Side-chain swaps in a nanobody against ORF079

The target is ORF079, or possibly one domain of it: MPEDFKEFSVKVWRTNSNMTQQDVADKLGVTKQSVIRWEKDSTELKGLQLYALAKLFNTEVDYIKAKKI

The starting nanobody, numbered sequentially rather than by an antibody scheme: DVQLVESGGGLVQPGGSLRLSCAASESISRINPMAWYRQGPGEQRELVAVIYKGDLTSYADSVKGRFTISRDNAKNMVYLLMSNLRPEDTAVYYCNRGRSSPWGQGTQVTVSS

The predicted pose of the binder on its target:
């Protein structure tokens, strides 16, 4: 069977959670510009901020598009 | 191992609707993702819909806009609401968690005029 479960962008997760970019920025203690950057280029998203987003969106890092190690 | 039992299939006319149910033997709040698959006559089993932790969903292009996957953690149920059914949707439908989990008996959906 296919193992092709999807990753979704920060934008998809954010809109699914009914949050603005500013809402996400406030929760993570970052600038809105950082959130915009992550939505534009998922390779900019890494490290502890990725795990914080997973917690914020009530999901797992496996389903968020990001630069994963 | 989690046991998954499909039900709700039947004979329906084109354009009709049907809701499939998937009953789990364990709490589905810890089983992520959950998915519906189908296998039509002479075809390979294909992924139809997925519900992920956080309640995001995805669909095969052939069913997008017509099918809706959902779940009810309190009842340990996963559902597939099928609308605007077509003869091409005729298949045995299976609920599965993906990870090489055993397949259940499935539930037959037949769309015929």
């Amino acid at each position: 069977m296919p193992e092709d479960f999807k990753e979704f962008s920060v934008k998809v997760w954010r809109t699914n959670s009914n949050m603005t970019q500013q809402d996400v920025a406030d929760k993570l203690g970052v600038t809105k510009q950082s959130v915009i950057r992550w939505e534009k280029d998922s390779t900019e998203l890494k490290g502890l901020q990725l795990y914080a987003l997973a917690k914020l969106f009530n999901t797992e890092v496996d389903y968020i598009k990001a630069k994963k190690i | 191992d989690v046991q998954l039992v499909e039900s709700g299939g039947g004979l329906v006319q084109p354009g009709g609707s049907l809701r499939l149910s998937c009953a789990a033997s364990e709490s589905i709040s810890r089983i992520n993702p959950m998915a519906w698959y189908r296998q039509g006559p002479g075809e390979q089993r294909e992924l139809v819909a997925v519900i992920y932790k956080g309640d995001l969903t995805s669909y095969a292009d052939s069913v997008k806009g017509r099918f809706t996957i959902s779940r009810d953690n309190a009842k340990n149920m996963v559902y597939l609401l099928m609308s605007n059914l077509r003869p091409e949707d005729t298949a045995v439908y299976y609920c599965n968690r993906g990870r090489s989990s055993p397949w259940g008996q499935g539930t037959q959906v037949t769309v015929s005029s």

Every statement about binding comes from a prediction of the interface, so structures and outcomes alike are computed, not measured.

Round 1 tries Y52M+L56F, both in CDR2, and the pair appears about binding-neutral in the prediction. Binder Tyr52 originally rests against target Phe5, Lys6, Phe8 and Tyr63 and hydrogen-bonds to the Lys6 backbone, while binder Leu56 covers target Phe8, Val12, Trp13 and Asn16. The variant docks differently, with Met52 taking over the leucine's patch and Phe56 only grazing it. One greasy side chain may be standing in for another. The starting design stays.

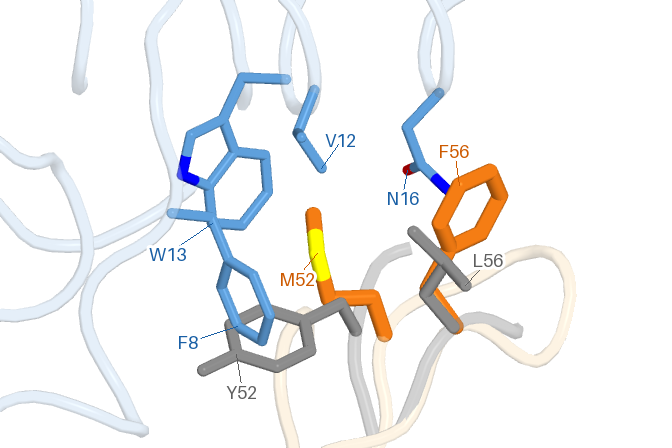
Y52M+L56F near target Phe8, Val12, Trp13 and Asn16, with the old binder laid onto the new pose, old side chains gray, new ones orange and target residues blue. The close-ups each come from a single predicted structure, whose polar contacts are dashed; the text follows the consensus of the predictions, so the two can differ.

Round 2 combines Y52M with the CDR3 swap G98F, and the model reports impaired binding. Binder Gly98 only brushes target Phe5, and no reliable pose emerges for the variant. Phenylalanine might crowd that spot, but methionine also gives up the tyrosine's ring and hydroxyl, so the blame cannot be assigned.

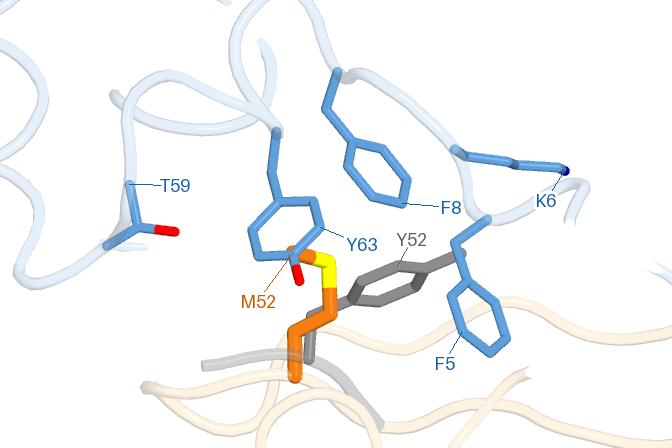
Y52M laid onto the earlier pose, beside target Phe5, Lys6, Phe8 and Tyr63.

Round 3 is G54S, and the takeaway is that predicted binding holds roughly steady. Binder Gly54, in CDR2, uses its backbone to hydrogen-bond with target Asn16 and the backbone of target Asn58. Serine could in principle keep both bonds, but its placement is too uncertain to tell. Gly54 is kept.

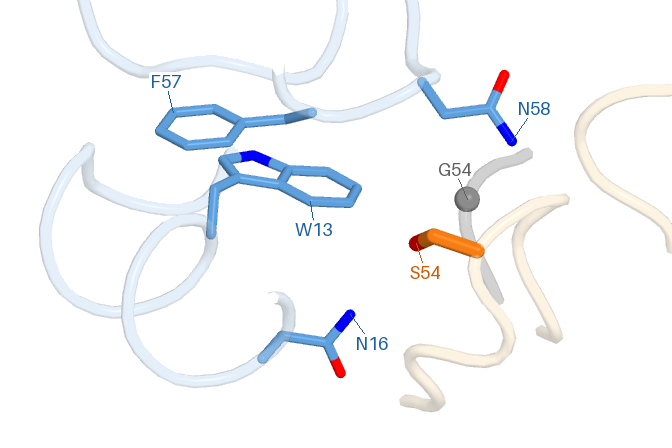
G54S with target Trp13, Asn16, Phe57 and Asn58.

For the round 4 variant, K53L+L56I, predicted affinity declines. Binder Lys53, in CDR2, lies against target Thr59 and Glu60, with a backbone hydrogen bond to the first and a salt bridge to the second. Leucine cannot pair with that charge, and isoleucine at 56 branches closer to the backbone than leucine does. Either could matter, and there is no dependable pose to separate them.

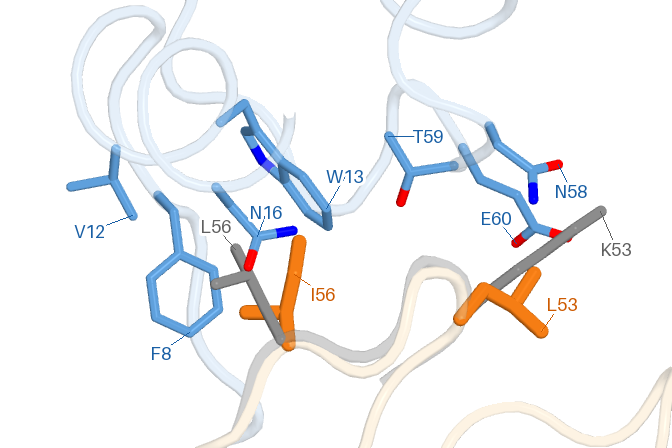
K53L+L56I laid onto the earlier pose, with target Phe8, Val12, Trp13, Thr59 and Glu60.

Round 5 puts L56H on the binder, and computed affinity falls relative to the best design so far, still the starting one. The model cannot settle on a pose. Since this swap comes alone, it does speak for Leu56: the largely nonpolar patch of target Phe8, Val12 and Trp13 probably suits an aliphatic side chain better than a polar ring.

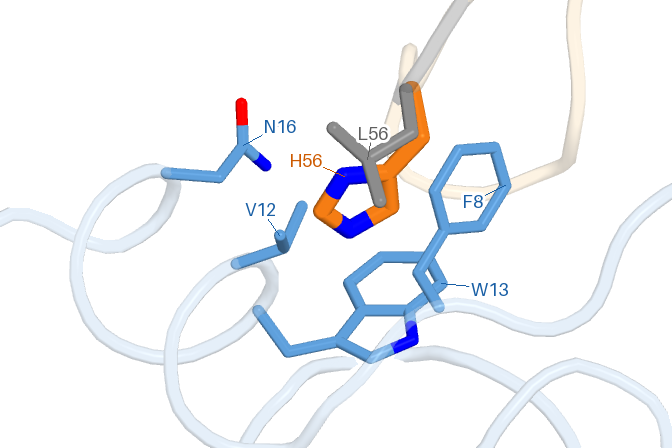
L56H laid onto the earlier pose, facing target Phe8, Val12, Trp13 and Asn16.

Round 6 is R30S+K53G, which together appear to favor binding in the model. Binder Arg30, in CDR1, has no steady partner, and Ser30 just reaches target Asn58. Gly53 gives up the lysine's contacts, salt bridge included, and only skims target Trp13 and Asn16. Meanwhile binder Ser29 and Asn32 gain hydrogen bonds to target Asn58, and binder Tyr52 reaches target Trp13. Removing two long side chains may let the loops settle closer. Both swaps are carried forward.

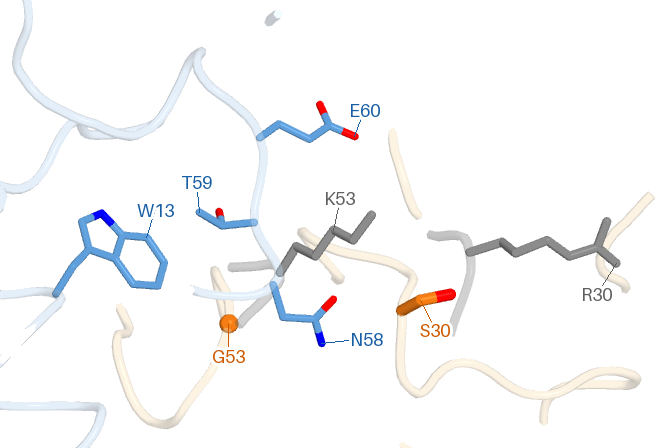
R30S+K53G near target Trp13, Asn58, Thr59 and Glu60.

In round 7, the model's output for P33L+L56W is greatly impaired binding. Binder Pro33, in CDR1, sits against target Phe5 and Tyr63, and binder Leu56 still covers its patch around target Trp13. The variant has no trustworthy pose. Both replacements are bulkier, and losing proline may also loosen the loop, but their effects cannot be told apart.

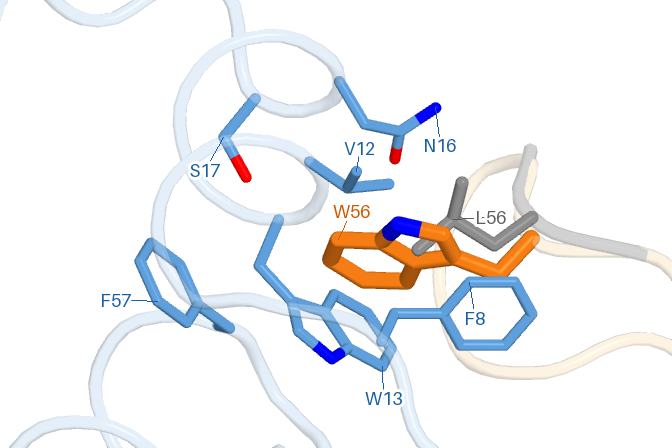
L56W laid onto the earlier pose, among target Phe8, Val12, Trp13 and Asn16.

Round 8 tests S30R+Y52L, and the upshot is that predicted binding deteriorates. The restored Arg30 makes a backbone hydrogen bond to target Asn58. Leu52 touches target Phe8, Trp13 and Asn16 but lacks the tyrosine's hold on Phe5, Lys6 and Tyr63. The pose shifts: binder Asn32 and Val50 find new contacts, while binder Ser29 and Asn32 lose their bonds to target Asn58 and binder Pro33 leaves target Phe5. The missing tyrosine is a plausible cause, though not an isolated one.

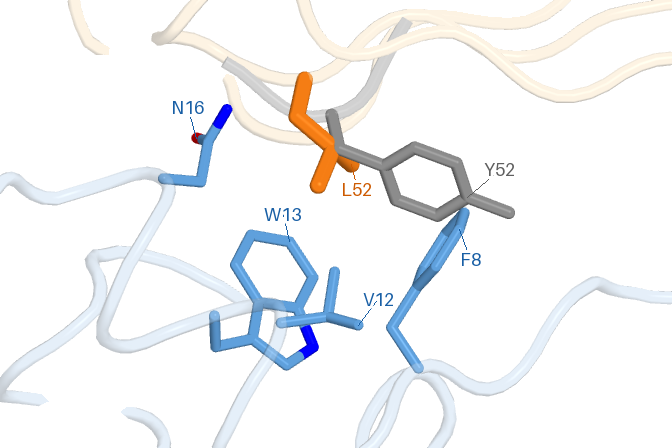
Y52L with target Phe8, Val12, Trp13 and Asn16, the old binder laid onto the new pose.

With S58V in round 9, predicted affinity improves greatly. Binder Ser58, in CDR2, lies against target Lys6, whereas valine meets target Phe8, a natural partner for a small hydrophobic side chain. The pose shifts, bringing binder Ile31 onto target Asn58, Thr59 and Glu60. This costs the bonds from binder Ser29 and Asn32 to target Asn58, and a contact between binder Leu47 and target Phe5. The gain belongs to this one swap, probably through both the new packing and the reseating. Val58 joins the best design so far.

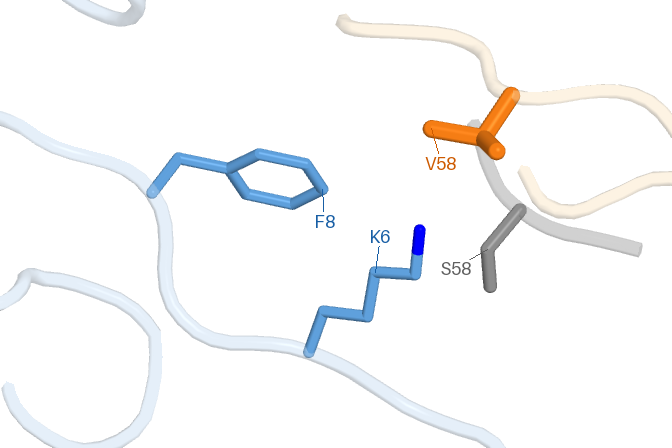
S58V beside target Lys6 and Phe8.

Round 10 introduces G53S+V58I, and computed affinity drops far below that of the best design so far. Ile58 spreads beyond target Phe8 to Val12, Trp13 and Asn16, while binder residue 53 moves from the edge of target Trp13, Phe57 and Asn58 to a faint touch on Tyr63. In the shifted pose, binder Ile31 loses target Asn58, Thr59 and Glu60. Wider contact for one side chain does not ensure a better interface, and either swap could drive the shift.

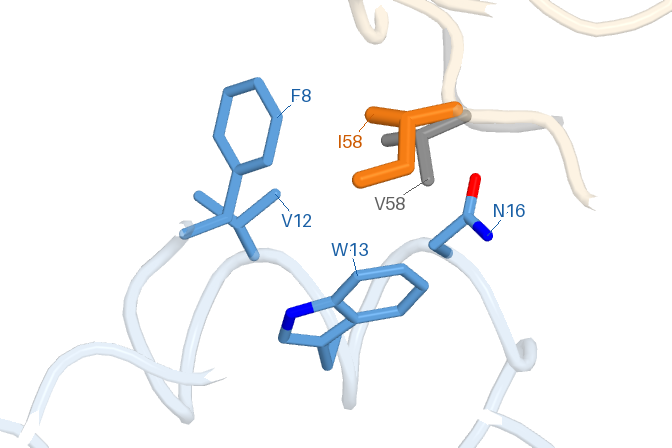
V58I with target Phe8, Val12, Trp13 and Asn16, the old binder laid onto the new pose.

Taken on its own in round 11, G98N appears to strongly disfavor binding in the prediction. Binder Gly98 lightly touches target Pro2 and Phe5, and Asn98 presses more fully against Phe5. The contacts do not explain so large a loss. CDR3 may need glycine's backbone freedom or small size here.

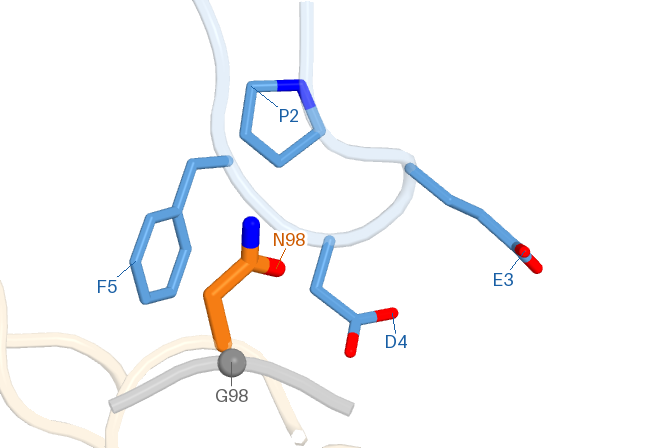
G98N near target Pro2, Glu3, Asp4 and Phe5.

For N32D+V50L in round 12, the model returns severely impaired binding. Binder Asn32, in CDR1, just reaches target Glu60, and Asp32 has no steady contact. Binder Val50, in CDR2, rests on target Phe5, but Leu50 meets Lys6 and Tyr63 in a different pose. Repulsion between the two acids and crowding at Phe5 are both reasonable guesses.

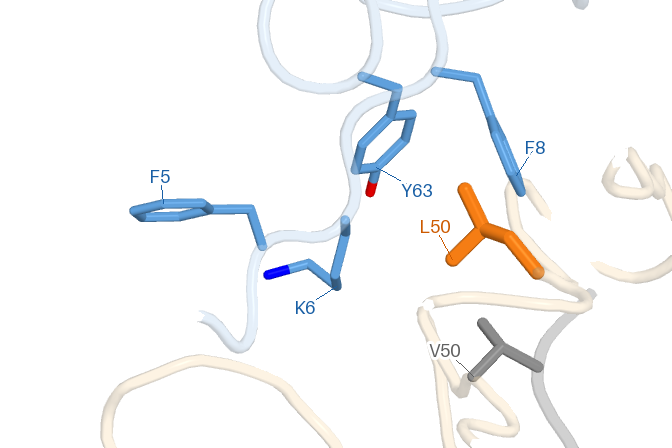
V50L among target Phe5, Lys6, Phe8 and Tyr63.

Round 13 brings D55Q+G98S, and the verdict is that predicted binding deteriorates sharply. Binder Asp55, in CDR2, only grazes target Asn16, as binder Gly98 does target Pro2 and Phe5, and the variant cannot be placed reliably. The result fits a preference for glycine at 98, although the change at 55 could contribute.

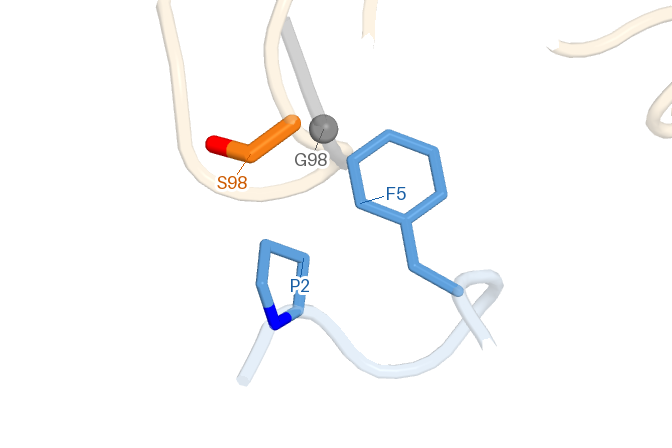
G98S laid onto the earlier pose, next to target Pro2 and Phe5.

For the P33H variant of round 14, modelled affinity declines. Binder Pro33 touches both target Phe5 and Tyr63. His33, in a different pose, lies against target Glu60 and Tyr63 and hydrogen-bonds to the latter, but no longer meets Phe5. A compact, rigid ring against the two aromatics seems worth more than the added bond.

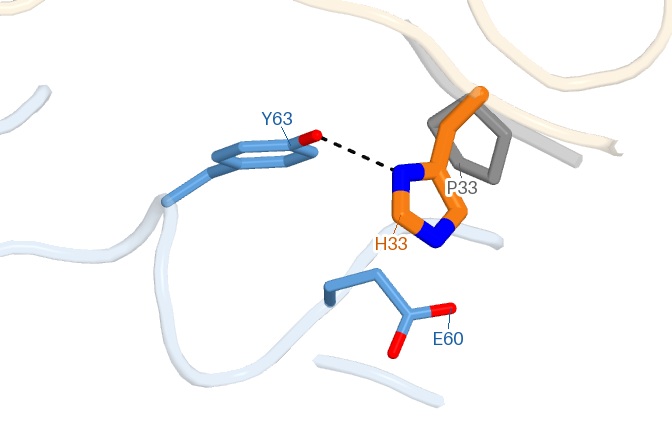
P33H with target Glu60 and Tyr63, the old binder laid onto the new pose.

Round 15 places P33R+D55Y on the binder, and predicted affinity is far lower than for the best design so far. No credible pose is found. Arginine puts a long, charged chain where proline meets target Phe5 and Tyr63, and tyrosine adds bulk near target Asn16. This agrees with the other swaps at 33, without clearing Tyr55.

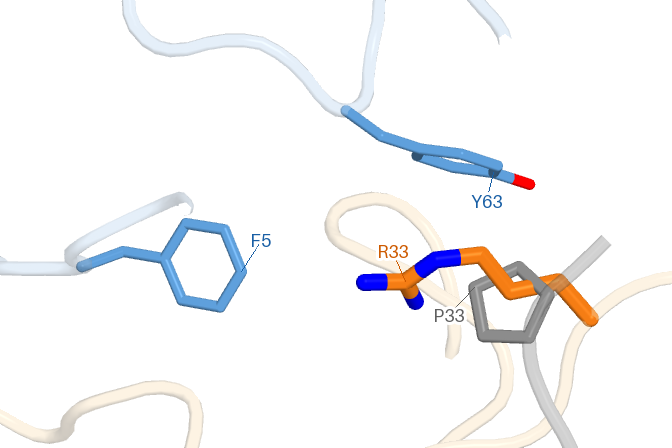
P33R beside target Phe5 and Tyr63.

Round 16 is V50M+G53W, a pair that appears to weigh heavily against binding in the model. The nanobody docks differently. Met50 meets target Tyr63 instead of Phe5, and Trp53, far larger than the glycine, takes the patch of target Phe8, Val12, Trp13 and Asn16. The earlier arrangement may lack room for one or both side chains.

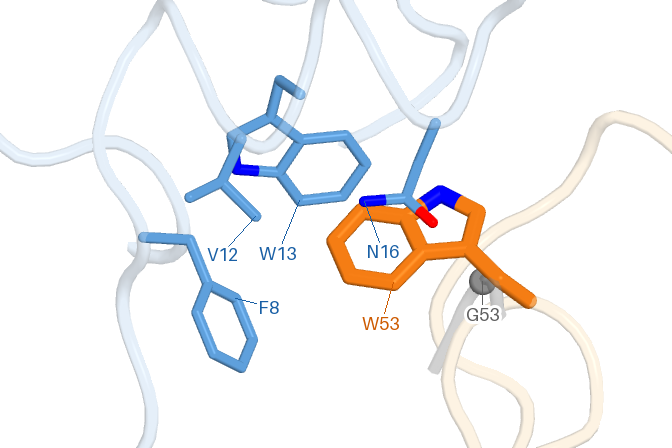
G53W against target Phe8, Val12, Trp13 and Asn16, the old binder laid onto the new pose.

Round 17 restores the original lysine with G53K, and the model reports much poorer binding. Lys53 does not recover its salt bridge to target Glu60 and only brushes Tyr63. As the pose shifts, binder Asn32, Pro33 and Tyr37 gain contacts with target Tyr63, Lys6 and Phe5 respectively, but binder Ile31 loses target Asn58, Thr59 and Glu60, just as in round 10. This lone swap shows that Gly53 matters in the current design, probably because having no side chain lets the loops sit close.

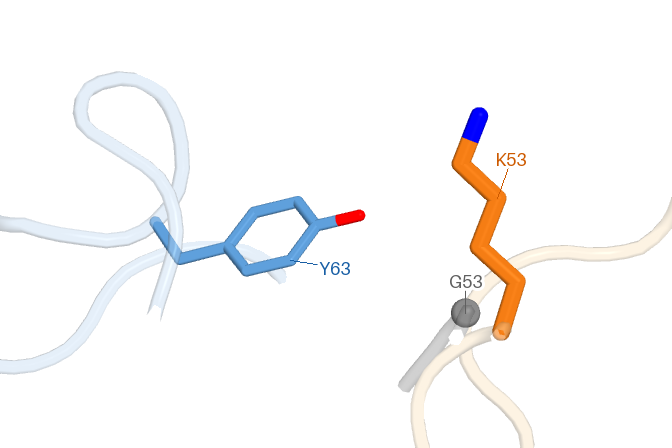
G53K near target Tyr63, the old binder laid onto the new pose.

Round 18 tries I31R+N32S in CDR1, and the takeaway is that predicted binding improves. Binder Ile31 lies along target Asn58, Thr59 and Glu60. Arg31 keeps the first two and adds a hydrogen bond to the Thr59 backbone. Ser32 hydrogen-bonds to target Glu60, which Asn32 hardly reached. Hydrogen-bond donors seem well matched to this polar loop, though the credit cannot be divided. Both swaps are kept.

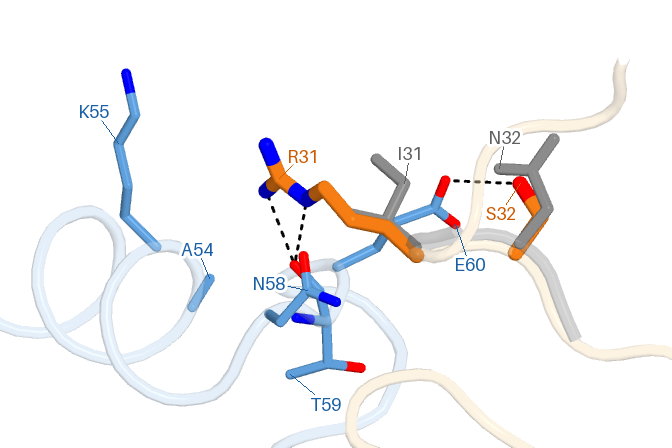
I31R+N32S with target Asn58, Thr59 and Glu60.

The best design overall carries R30S+I31R+N32S+K53G+S58V. It has a confidently modelled interface and is predicted to bind far better than the start.

Its sequence is: DVQLVESGGGLVQPGGSLRLSCAASESISSRSPMAWYRQGPGEQRELVAVIYGGDLTVYADSVKGRFTISRDNAKNMVYLLMSNLRPEDTAVYYCNRGRSSPWGQGTQVTVSS

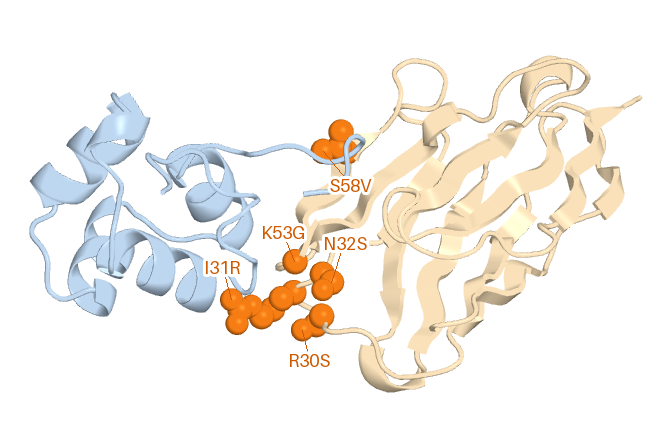
The whole final complex, with the target pale blue, the binder pale orange and the side chains that differ from the start as orange spheres.

On the target's hydrophobic surface, the predictions favor modestly sized nonpolar side chains around one tyrosine. Binder Pro33, Ala35 and Val50 meet target Phe5, binder Val58 meets Phe8, and binder Leu56 covers Phe8, Trp13 and Asn16. Binder Tyr52 spans target Phe5, Phe8 and Tyr63 and bonds to the Lys6 backbone. Single swaps support Val58 most strongly, and also Pro33 and Leu56.

At the polar edges, the predictions favor hydrogen-bond partners: binder Ser30, Arg31 and Ser32 for target Asn58, Thr59 and Glu60, and the backbone of binder Gly54 for target Asn16 and Asn58. Target Asp4 takes a hydrogen bond from binder framework residue Tyr37 and a salt bridge from Arg99 in CDR3, though neither position is varied here.

The predictions also favor glycine at binder positions 53 and 98, despite its slight contact. They disfavor histidine at 33 or 56 and, on the weaker evidence of paired swaps, extra bulk at 50 or 58 and an acid facing target Glu60. Above all, they argue against gaining a local contact at the price of pulling CDR1 off the target's Asn58 to Glu60 loop.